The target is an ABC transporter from Lactobacillales.

Target sequence: MSEGVINAIDHLLEIINQYQIEDVNPQIKTLMNLKGFLDANGILDEREKLDVYKSLFPPHGGLSDIYYWDDDFETRKEVNDSIESALKIIANYLLDR

Starting antibody Fv, with heavy (HC) and light (LC) chains each numbered sequentially: VH: EVQLVQSGAEVKKPGSSVKVSCKASGGRFRHYAISWVRQAPGQGLEWMGGIIPYNGKTNYAQKFQGRVTITADESTSTAYMELSSLRSEDTAVYYCARGSPLFPDSIESWGQGTLVTVSS VL: NFMLTQPHSVSESPGKTVTISCTRSSGSIGDSFVYWYQQRPGSAPTTVIYRDTDRPSGVPDRFSGSIDSSSNSASLTISGLKTEDEADYYCQSSDTETDILVFGGGTKLTVL

Here is the predicted structure of the unmutated complex.
């Protein structure tokens, strides 16, 4: 159900904070509001899910543009793989996939 | 498509209170933030505060803290704004507004406005 | 907190293009979404841009929003001006730490 999405949101917010990812303040707020509503057993319809999706994944910027750079390849791969995994879960929920 | 219908105009004396209602129809209510915005004659828009109905979370502009109370009733899909200790400078049109789902920062729909006149 | 500064008035001829600026006084314009409202005399405002660049259903594509990080500002651009575009225009953003909404002072658009 929505526990997988909540866990993905928590993980993504942790990564954003730990690695000081910038230029996503509107998205952080959106993620926190979504988590709070889902924690309260809230249900979004398809149109509302699309509105949330557009806030998180705008045409320019937002969560789609996150990339963590590190000179250490293993760290760079691990962090970016974790970001992509969390984003996929969140996007699939919002797009009803 | 949601429509926001506000209560009618009011004339109040200084020192009294006013409570304006805002009924949402034709849409969902509980997870949409309702904001209250006023506009004094010939002036711009001024945000007063807002509420998220499903959790009752409110936030108020510092200027109105202590004088404004915003509430919501999910059973009637109605929000309320009460402003106390009225002064002549509180004469304004008071708007309710509804945002996007889960975005208290946004305003997508506006009520028709309620004129509140404060005169001695 | 921050302020949003708009020009007091702008004017332009029908068919032309106008741009209304909205400059944030402190912090980054990109810290929160910017919204734009149109208000005709005697009427309630209506939303013409949300989330920086998005148009609500029913708003013509000649209305566009943009963000300029270098000038710390947002802009509303109206191309192909029509006489019905004559109105007051407000930008709005928020302080994401306090959740306070901040409106710009408004811009009166005159279409000559």
């Amino acid at each position: 159900m929505s526990e997988g999405v909540i866990n993905a949101i928590d993980h993504l917010l942790e990564i954003i904070n730990q690695y000081q990812i910038e230029d996503v303040n509107p998205q952080i707020k959106t993620l926190m509001n979504l988590k709070g509503f889902l924690d309260a057993n809230g249900i979004l319809d398809e149109r509302e899910k699309l509105d949330v999706y557009k806030s998180l994944f705008p045409p320019h910027g937002g969560l789609s543009d996150i990339y963590y750079w590190d000179d250490d390849f293993e760290t760079r791969k691990e962090v970016n793989d974790s970001i992509e995994s969390a984003l996929k879960i969140i996007a699939n929920y919002l797009l009803d996939r | 498509e949601v429509q926001l219908v506000q209560s009618g105009a009011e004339v109040k004396k200084p020192g009294s209170s006013v409570k304006v209602s805002c009924k949402a129809s034709g849409g969902r209510f509980r997870h949409y933030a309702i904001s209250w915005v006023r506009q004094a004659p010939g002036q711009g828009l001024e945000w007063m505060g807002g509420i998220i109905p499903y959790n009752g979370k409110t936030n108020y502009a510092q200027k109105f803290q202590g004088r404004v109370t915003i509430t919501a009733d999910e059973s009637t899909s109605t929000a309320y704004m009460e402003l106390s200790s009225l002064r002549s400078e509180d004469t304004a049109v008071y708007y309710c507004a509804r945002g996007s789902p889960l975005f208290p920062d946004s305003i997508e729909s506006w009520g028709q406005g309620t004129l509140v006149t404060v005169s001695s | 907190n921050f302020m949003l500064t708009q020009p007091h008035s702008v004017s332009e001829s029908p068919g032309k293009t106008v741009t209304i600026s909205c400059t944030r006084s402190s912090g980054s314009i990109g810290d929160s979404f910017v919204y734009w409202y149109q208000q005709r005399p005697g009427s309630a405002p209506t939303t013409v841009i949300y989330r920086d660049t998005d148009r609500p259903s029913g708003v013509p594509d000649r209305f566009s929003g943009s963000i300029d990080s270098s000038s710390n500002s947002a802009s509303l651009t109206i191309s192909g001006l029509k006489t019905e575009d004559e109105a007051d225009y407000y930008c709005q953003s928020s302080d994401t730490e306090t959740d306070i909404l901040v409106f710009g002072g408004g811009t009166k658009l005159t279409v000559l």

All structures and binding outcomes here are computed predictions, and none has been checked by experiment.

What happens when HC Pro101 to Leu is combined with HC Phe103 to Ala?

Result: Predicted binding is essentially unchanged, and the starting design remains the parent. In CDR-H3, Pro101 rests against target Glu48 and Asp51, whereas Leu reaches Leu44, Glu48 and Val52. Position 103 makes only marginal contact either way, and HC Arg28 and Tyr32 lose contacts with target Glu48. Gains and losses may cancel, but the two edits cannot be judged separately.

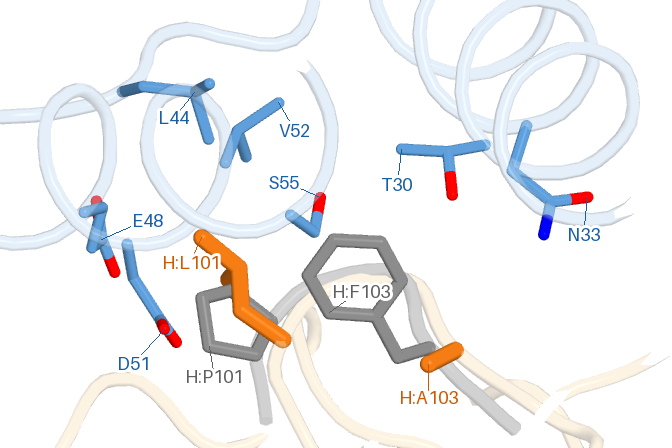
HC Pro101 to Leu and Phe103 to Ala, with old side chains in gray, new ones in orange and target residues, including Leu44, Glu48 and Val52, in blue. Throughout, dashed lines are the polar contacts of just the one model drawn; only those that persist from model to model count as bonds in the text.

How does LC Asp31 to Phe affect the design?

Result: Predicted affinity is much lower. In the parent, this CDR-L1 aspartate hydrogen-bonds to target Asn25. A phenyl ring cannot replace that bond, which may contribute, but the variant cannot be placed reliably on the target, so its contacts are unknown.

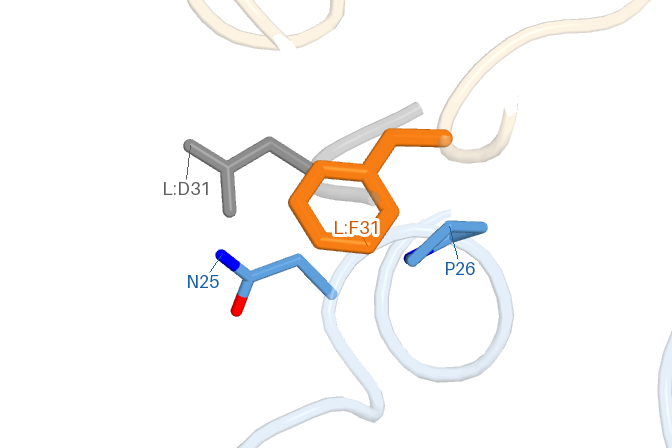
LC Asp31 to Phe, with target Asn25 and Pro26.

What about LC Asp31 to Tyr?

Result: This is a far poorer predicted binder than the parent. Tyr lies against target Asn25 without the hydrogen bond. Elsewhere, HC Arg28 and His31 lose contacts with target Glu48, and gains such as a salt bridge from LC Arg51 to target Asp51 apparently do not compensate. A bulky ring seems a poor substitute for the short polar side chain.

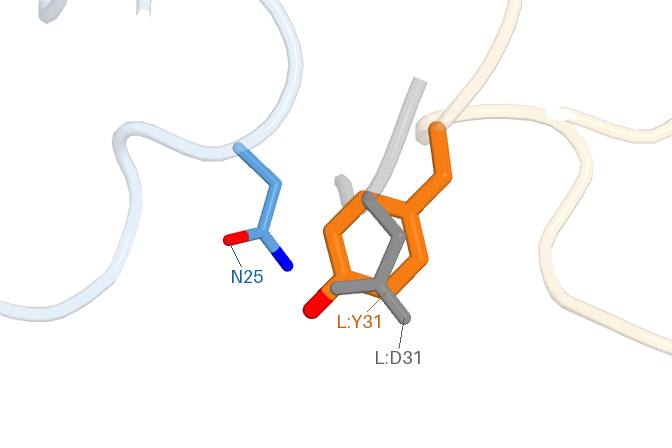
LC Asp31 to Tyr, beside target Asn25.

What follows from pairing HC Arg30 to Gly with HC Leu102 to Tyr?

Result: The modelled interface deteriorates sharply. In the parent, Arg30 only grazes target Phe37 and Gly42, while Leu102 nestles among target Leu34, Phe37 and Leu44 and bonds to Asn33 through its backbone. Tyr may be too large and polar for that hydrophobic patch. However, the variant has no dependable modelled position, and neither edit is tested alone.

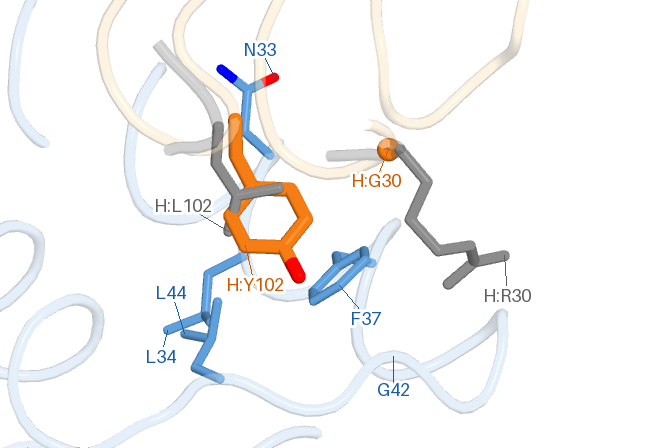
HC Leu102 to Tyr and Arg30 to Gly, overlaid on the parent's pose, with target Asn33, Leu34, Phe37, Gly42 and Leu44.

What does HC His31 to Asn do?

Result: Predicted binding is improved, and this variant becomes the parent. Like His, Asn in this CDR-H1 position touches target Phe37 and hydrogen-bonds to Glu48, but it adds a bond to the backbone of Ile43. HC Arg28 now leans on target Ile43 too. The compact amide's fit seems to outweigh the loss of salt bridges from HC Arg28 to target Glu48 and HC Asp105 to target Lys29.

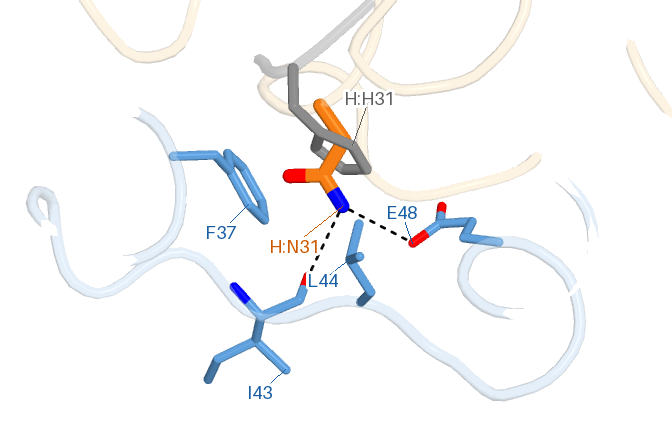
HC His31 to Asn, with target Phe37, Ile43, Leu44 and Glu48.

How does LC Asp31 to Ile compare with this parent?

Result: Predicted affinity is lower. Ile touches target Asn25, but its hydrocarbon side chain cannot hydrogen-bond as Asp does. Together with the Phe and Tyr variants, this suggests that the position needs a polar partner for Asn25 and that contact alone is insufficient.

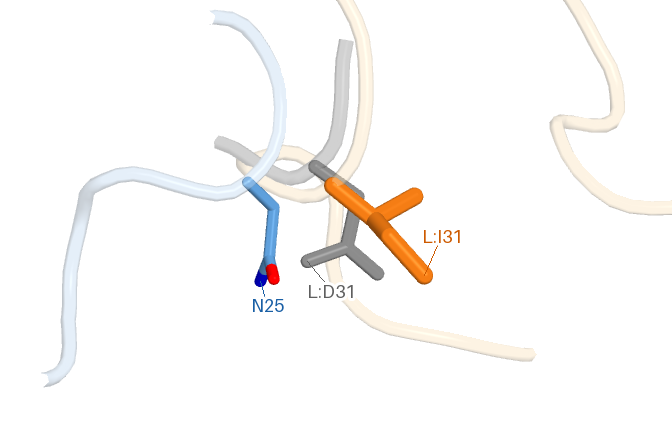
LC Asp31 to Ile, next to target Asn25.

What is the effect of LC Arg51 to Leu?

Result: Predicted binding is reduced. Arg51 in CDR-L2 lies against target Ser55, while the shorter Leu only brushes Ser55 and Asp51. A new hydrogen bond from LC Tyr50 to target Asp51 does not make up the difference. Arginine's reach and positive charge probably suit this polar, acidic spot better.

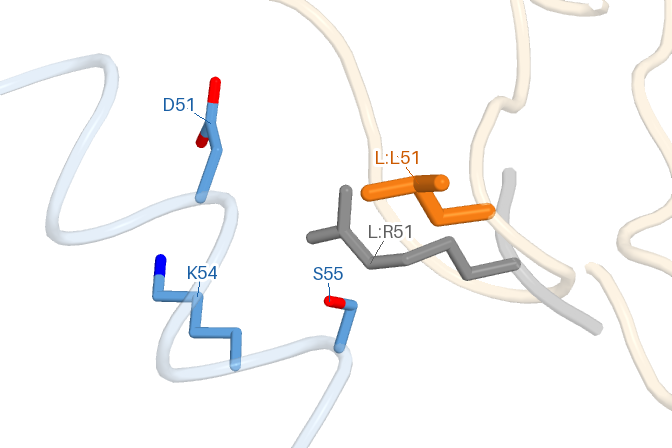
LC Arg51 to Leu, with target Asp51, Lys54 and Ser55.

How does the design respond to HC Tyr54 to Leu together with LC Gly30 to Asp?

Result: The modelled interface deteriorates. Leu in CDR-H2 preserves the contacts with target Phe37 and Ala40 but loses tyrosine's hydrogen bond to the Phe37 backbone. LC position 30 stays at the fringe, near target Pro26 and now Asn25. The missing bond is a plausible cause, though the added Asp could also matter.

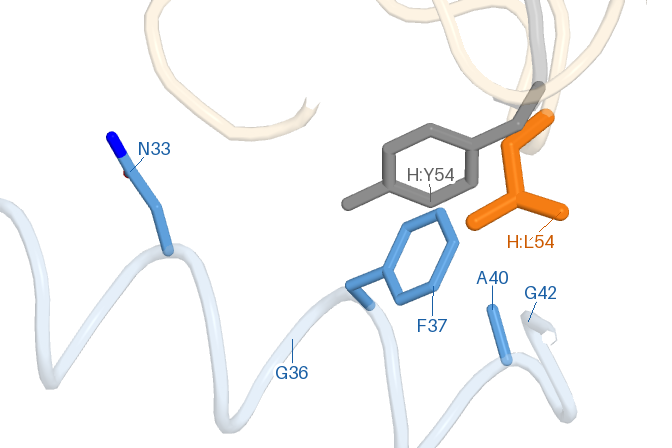
HC Tyr54 to Leu, with target residues including Gly36, Phe37 and Ala40.

Where does HC Arg28 to Ser leave the design?

Result: Predicted affinity is about the same, so the parent keeps Arg. Its packing and hydrogen bond with target Ile43 give way to a bond from the Ser backbone to target Glu48. HC Asn31 gains packing against that glutamate, while HC Phe103 loses it against target Ser55. The exchange appears roughly even.

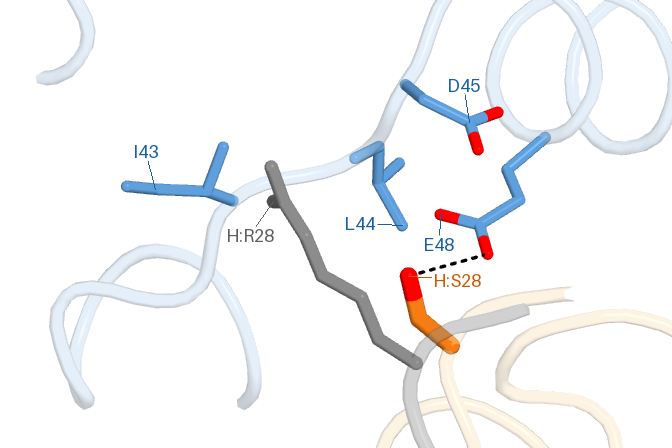
HC Arg28 to Ser, with target Ile43, Leu44, Asp45 and Glu48.

What if HC Tyr54 to Leu is paired with LC Ser32 to Met?

Result: The variant is a poorer predicted binder. Leu contacts target Phe37, Ala40 and Gly42, again without the bond to the Phe37 backbone. Met reaches target Lys29, whereas Ser only skims Pro26. Both variants carrying Leu54 fall behind, which points toward the lost tyrosine, although neither isolates it.

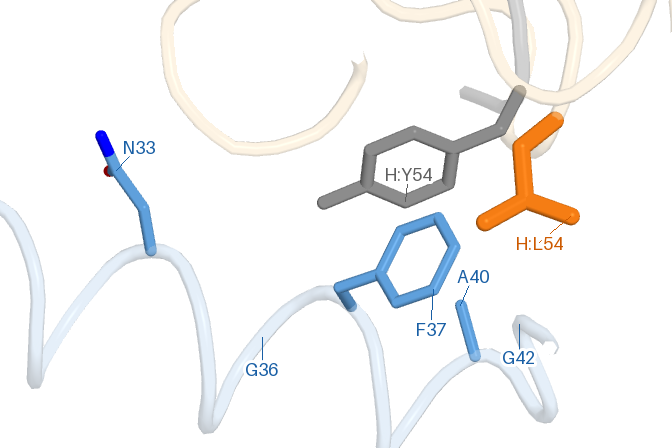
HC Tyr54 to Leu, near target residues including Phe37, Ala40 and Gly42.

What comes of LC Phe33 to Val?

Result: Predicted binding is greatly reduced. The CDR-L1 ring spans target Pro26 and Ser55, but Val hardly reaches Pro26 and loses Ser55 altogether. A broad aromatic side chain seems necessary to bridge these two parts of the target.

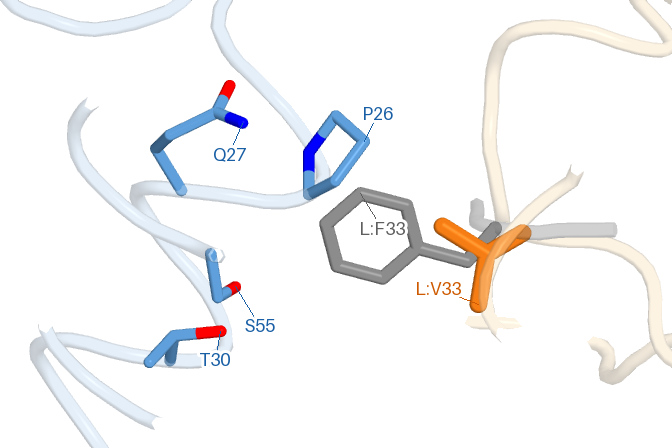
LC Phe33 to Val, with target Pro26, Gln27, Thr30 and Ser55.

How does HC Pro101 to Ala fare?

Result: Predicted affinity is higher, and the edit joins Asn31 in the parent. Pro lies against target Glu48 and Asp51, whereas Ala meets Phe37, a more natural partner for a nonpolar group. HC Arg30 also gains a hydrogen bond to the backbone of target Ala40. Removing the rigid ring without adding bulk may let the loop settle differently. The earlier Leu is bulkier, though its companion edit clouds the comparison.

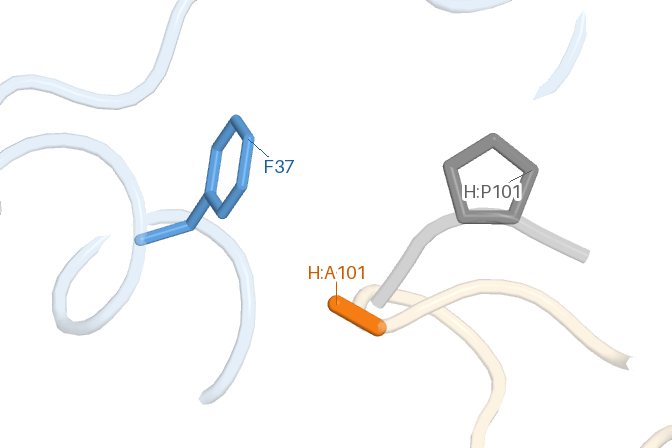
HC Pro101 to Ala, with the previous binder overlaid on the new pose beside target Phe37.

What happens with LC Phe33 to Tyr?

Result: Predicted binding is effectively unchanged, and Phe stays. Tyr keeps the contact with target Pro26 and forms hydrogen bonds to Gln27 and the Ser55 backbone. These may merely repay the cost of taking a hydroxyl out of water. Set beside Val, the outcome suggests that the ring is what counts.

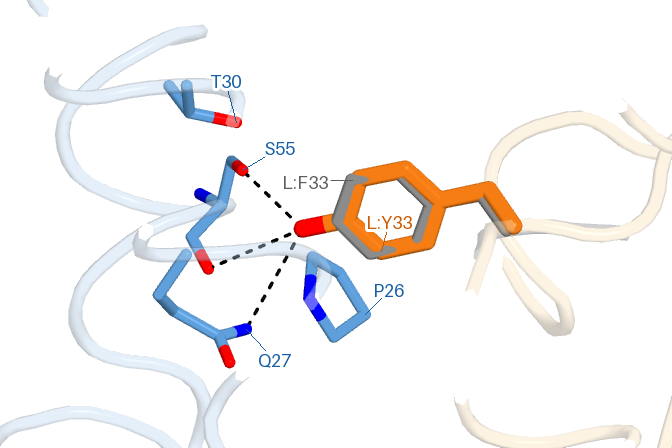
LC Phe33 to Tyr, among target Pro26, Gln27, Thr30 and Ser55.

What does HC Pro104 to Asn do to the interface?

Result: The modelled interface holds about level, and the edit is not carried forward. Pro only grazes target Asn33, while Asn hydrogen-bonds to it, and HC Glu108 no longer sits near the like charge of target Asp51. Against this, HC Ala101 loses its packing with target Phe37, as does LC Arg51 with target Ser55. These changes may offset one another.

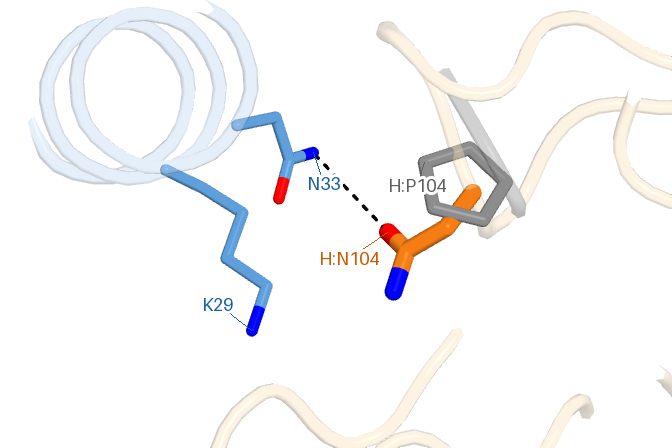
HC Pro104 to Asn, with target Lys29 and Asn33.

How do LC Asp54 to Phe and LC Thr96 to Leu perform together?

Result: The variant is a better predicted binder, and both edits enter the parent. Asp54 in CDR-L2 has no consistent partner, but Phe rests against target Lys54. In CDR-L3, Thr96 scarcely meets target Lys29, while Leu bonds to it through the backbone and also contacts Asn25. LC Arg51 trades packing for a hydrogen bond at target Ser55, and CDR-H3 loses some contact with target Asp51 and Val52. The larger nonpolar side chains probably extend the interface, but their separate contributions are unknown.

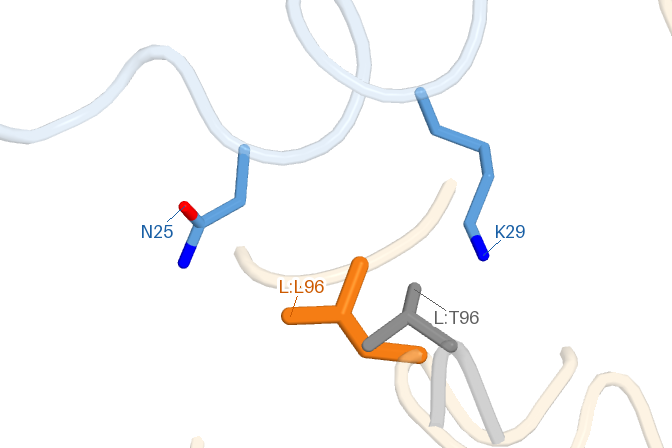
LC Thr96 to Leu, with target Asn25 and Lys29.

What is the outcome of HC Phe103 to Tyr?

Result: Predicted affinity is lower. Both rings sit against target Thr30, Val52 and Ser55, so the contacts do not explain the difference. One possibility is that the hydroxyl is buried without a partner, a cost the earlier Ala would not incur.

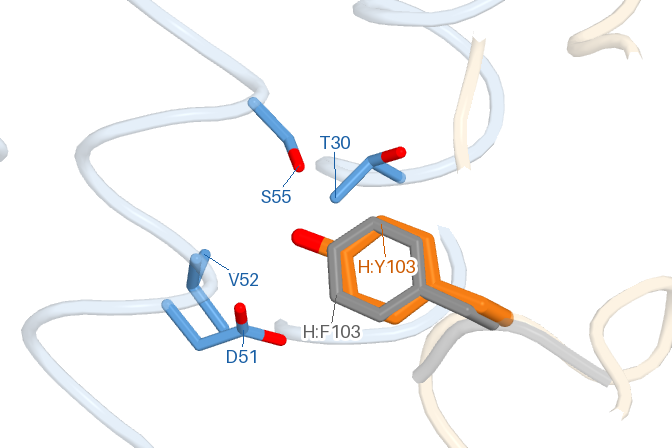
HC Phe103 to Tyr, with target Thr30, Asp51, Val52 and Ser55.

How does LC Asp52 to Asn affect the design?

Result: Predicted binding is about the same, and the parent is retained. Neither side chain makes a lasting contact with the target, which probably explains why removing this CDR-L2 charge matters little.

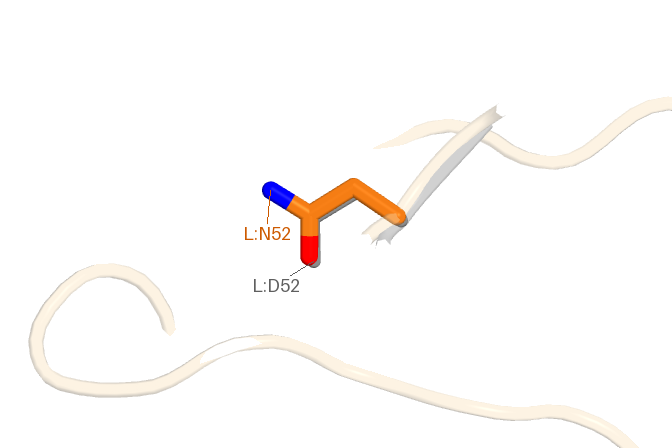
LC Asp52 to Asn, with no target residue near enough to show.

The best design overall carries HC His31 to Asn, HC Pro101 to Ala, LC Asp54 to Phe and LC Thr96 to Leu. It is a far better predicted binder than the start, and its interface is modelled with confidence.

Final sequence: VH: EVQLVQSGAEVKKPGSSVKVSCKASGGRFRNYAISWVRQAPGQGLEWMGGIIPYNGKTNYAQKFQGRVTITADESTSTAYMELSSLRSEDTAVYYCARGSALFPDSIESWGQGTLVTVSS VL: NFMLTQPHSVSESPGKTVTISCTRSSGSIGDSFVYWYQQRPGSAPTTVIYRDTFRPSGVPDRFSGSIDSSSNSASLTISGLKTEDEADYYCQSSDLETDILVFGGGTKLTVL

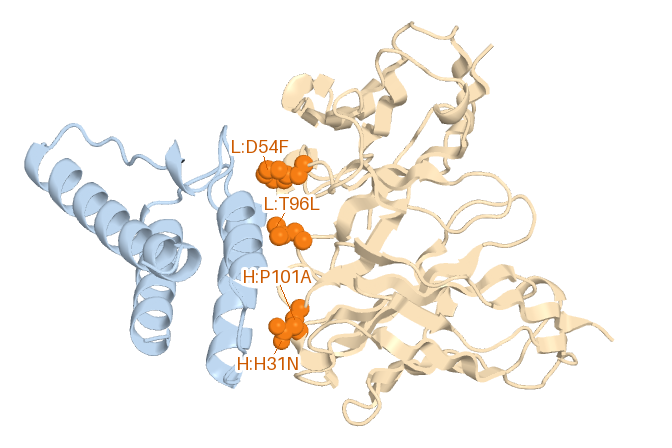
The final complex, with the target in pale blue, the binder in pale orange and side chains that differ from the start as orange spheres.

The predictions favor a heavy chain that covers the hydrophobic patch of target Leu34, Phe37 and Leu44 with HC Leu102, alongside a small Ala101. Around it, HC Asn31, Tyr54 and Arg30 hydrogen-bond to the target backbone, and Asn31 also engages target Glu48. At HC 103, facing target Thr30, Val52 and Ser55, Phe is preferred to Tyr.

On the light chain, they favor a short polar Asp31 for target Asn25, an aromatic ring at 33 for target Pro26, and a long, positive Arg51 for target Asp51 and Ser55. LC Phe54 and Leu96 are favored as a pair, while LC Asp99 forms a salt bridge with target Lys29.

They argue against hydrophobic or aromatic residues at LC 31, a small side chain at LC 33 and Leu at LC 51. Leu at HC 54 and Tyr at HC 102 also look risky, though that evidence comes only from paired edits. An added hydrogen bond does not by itself ensure higher predicted affinity.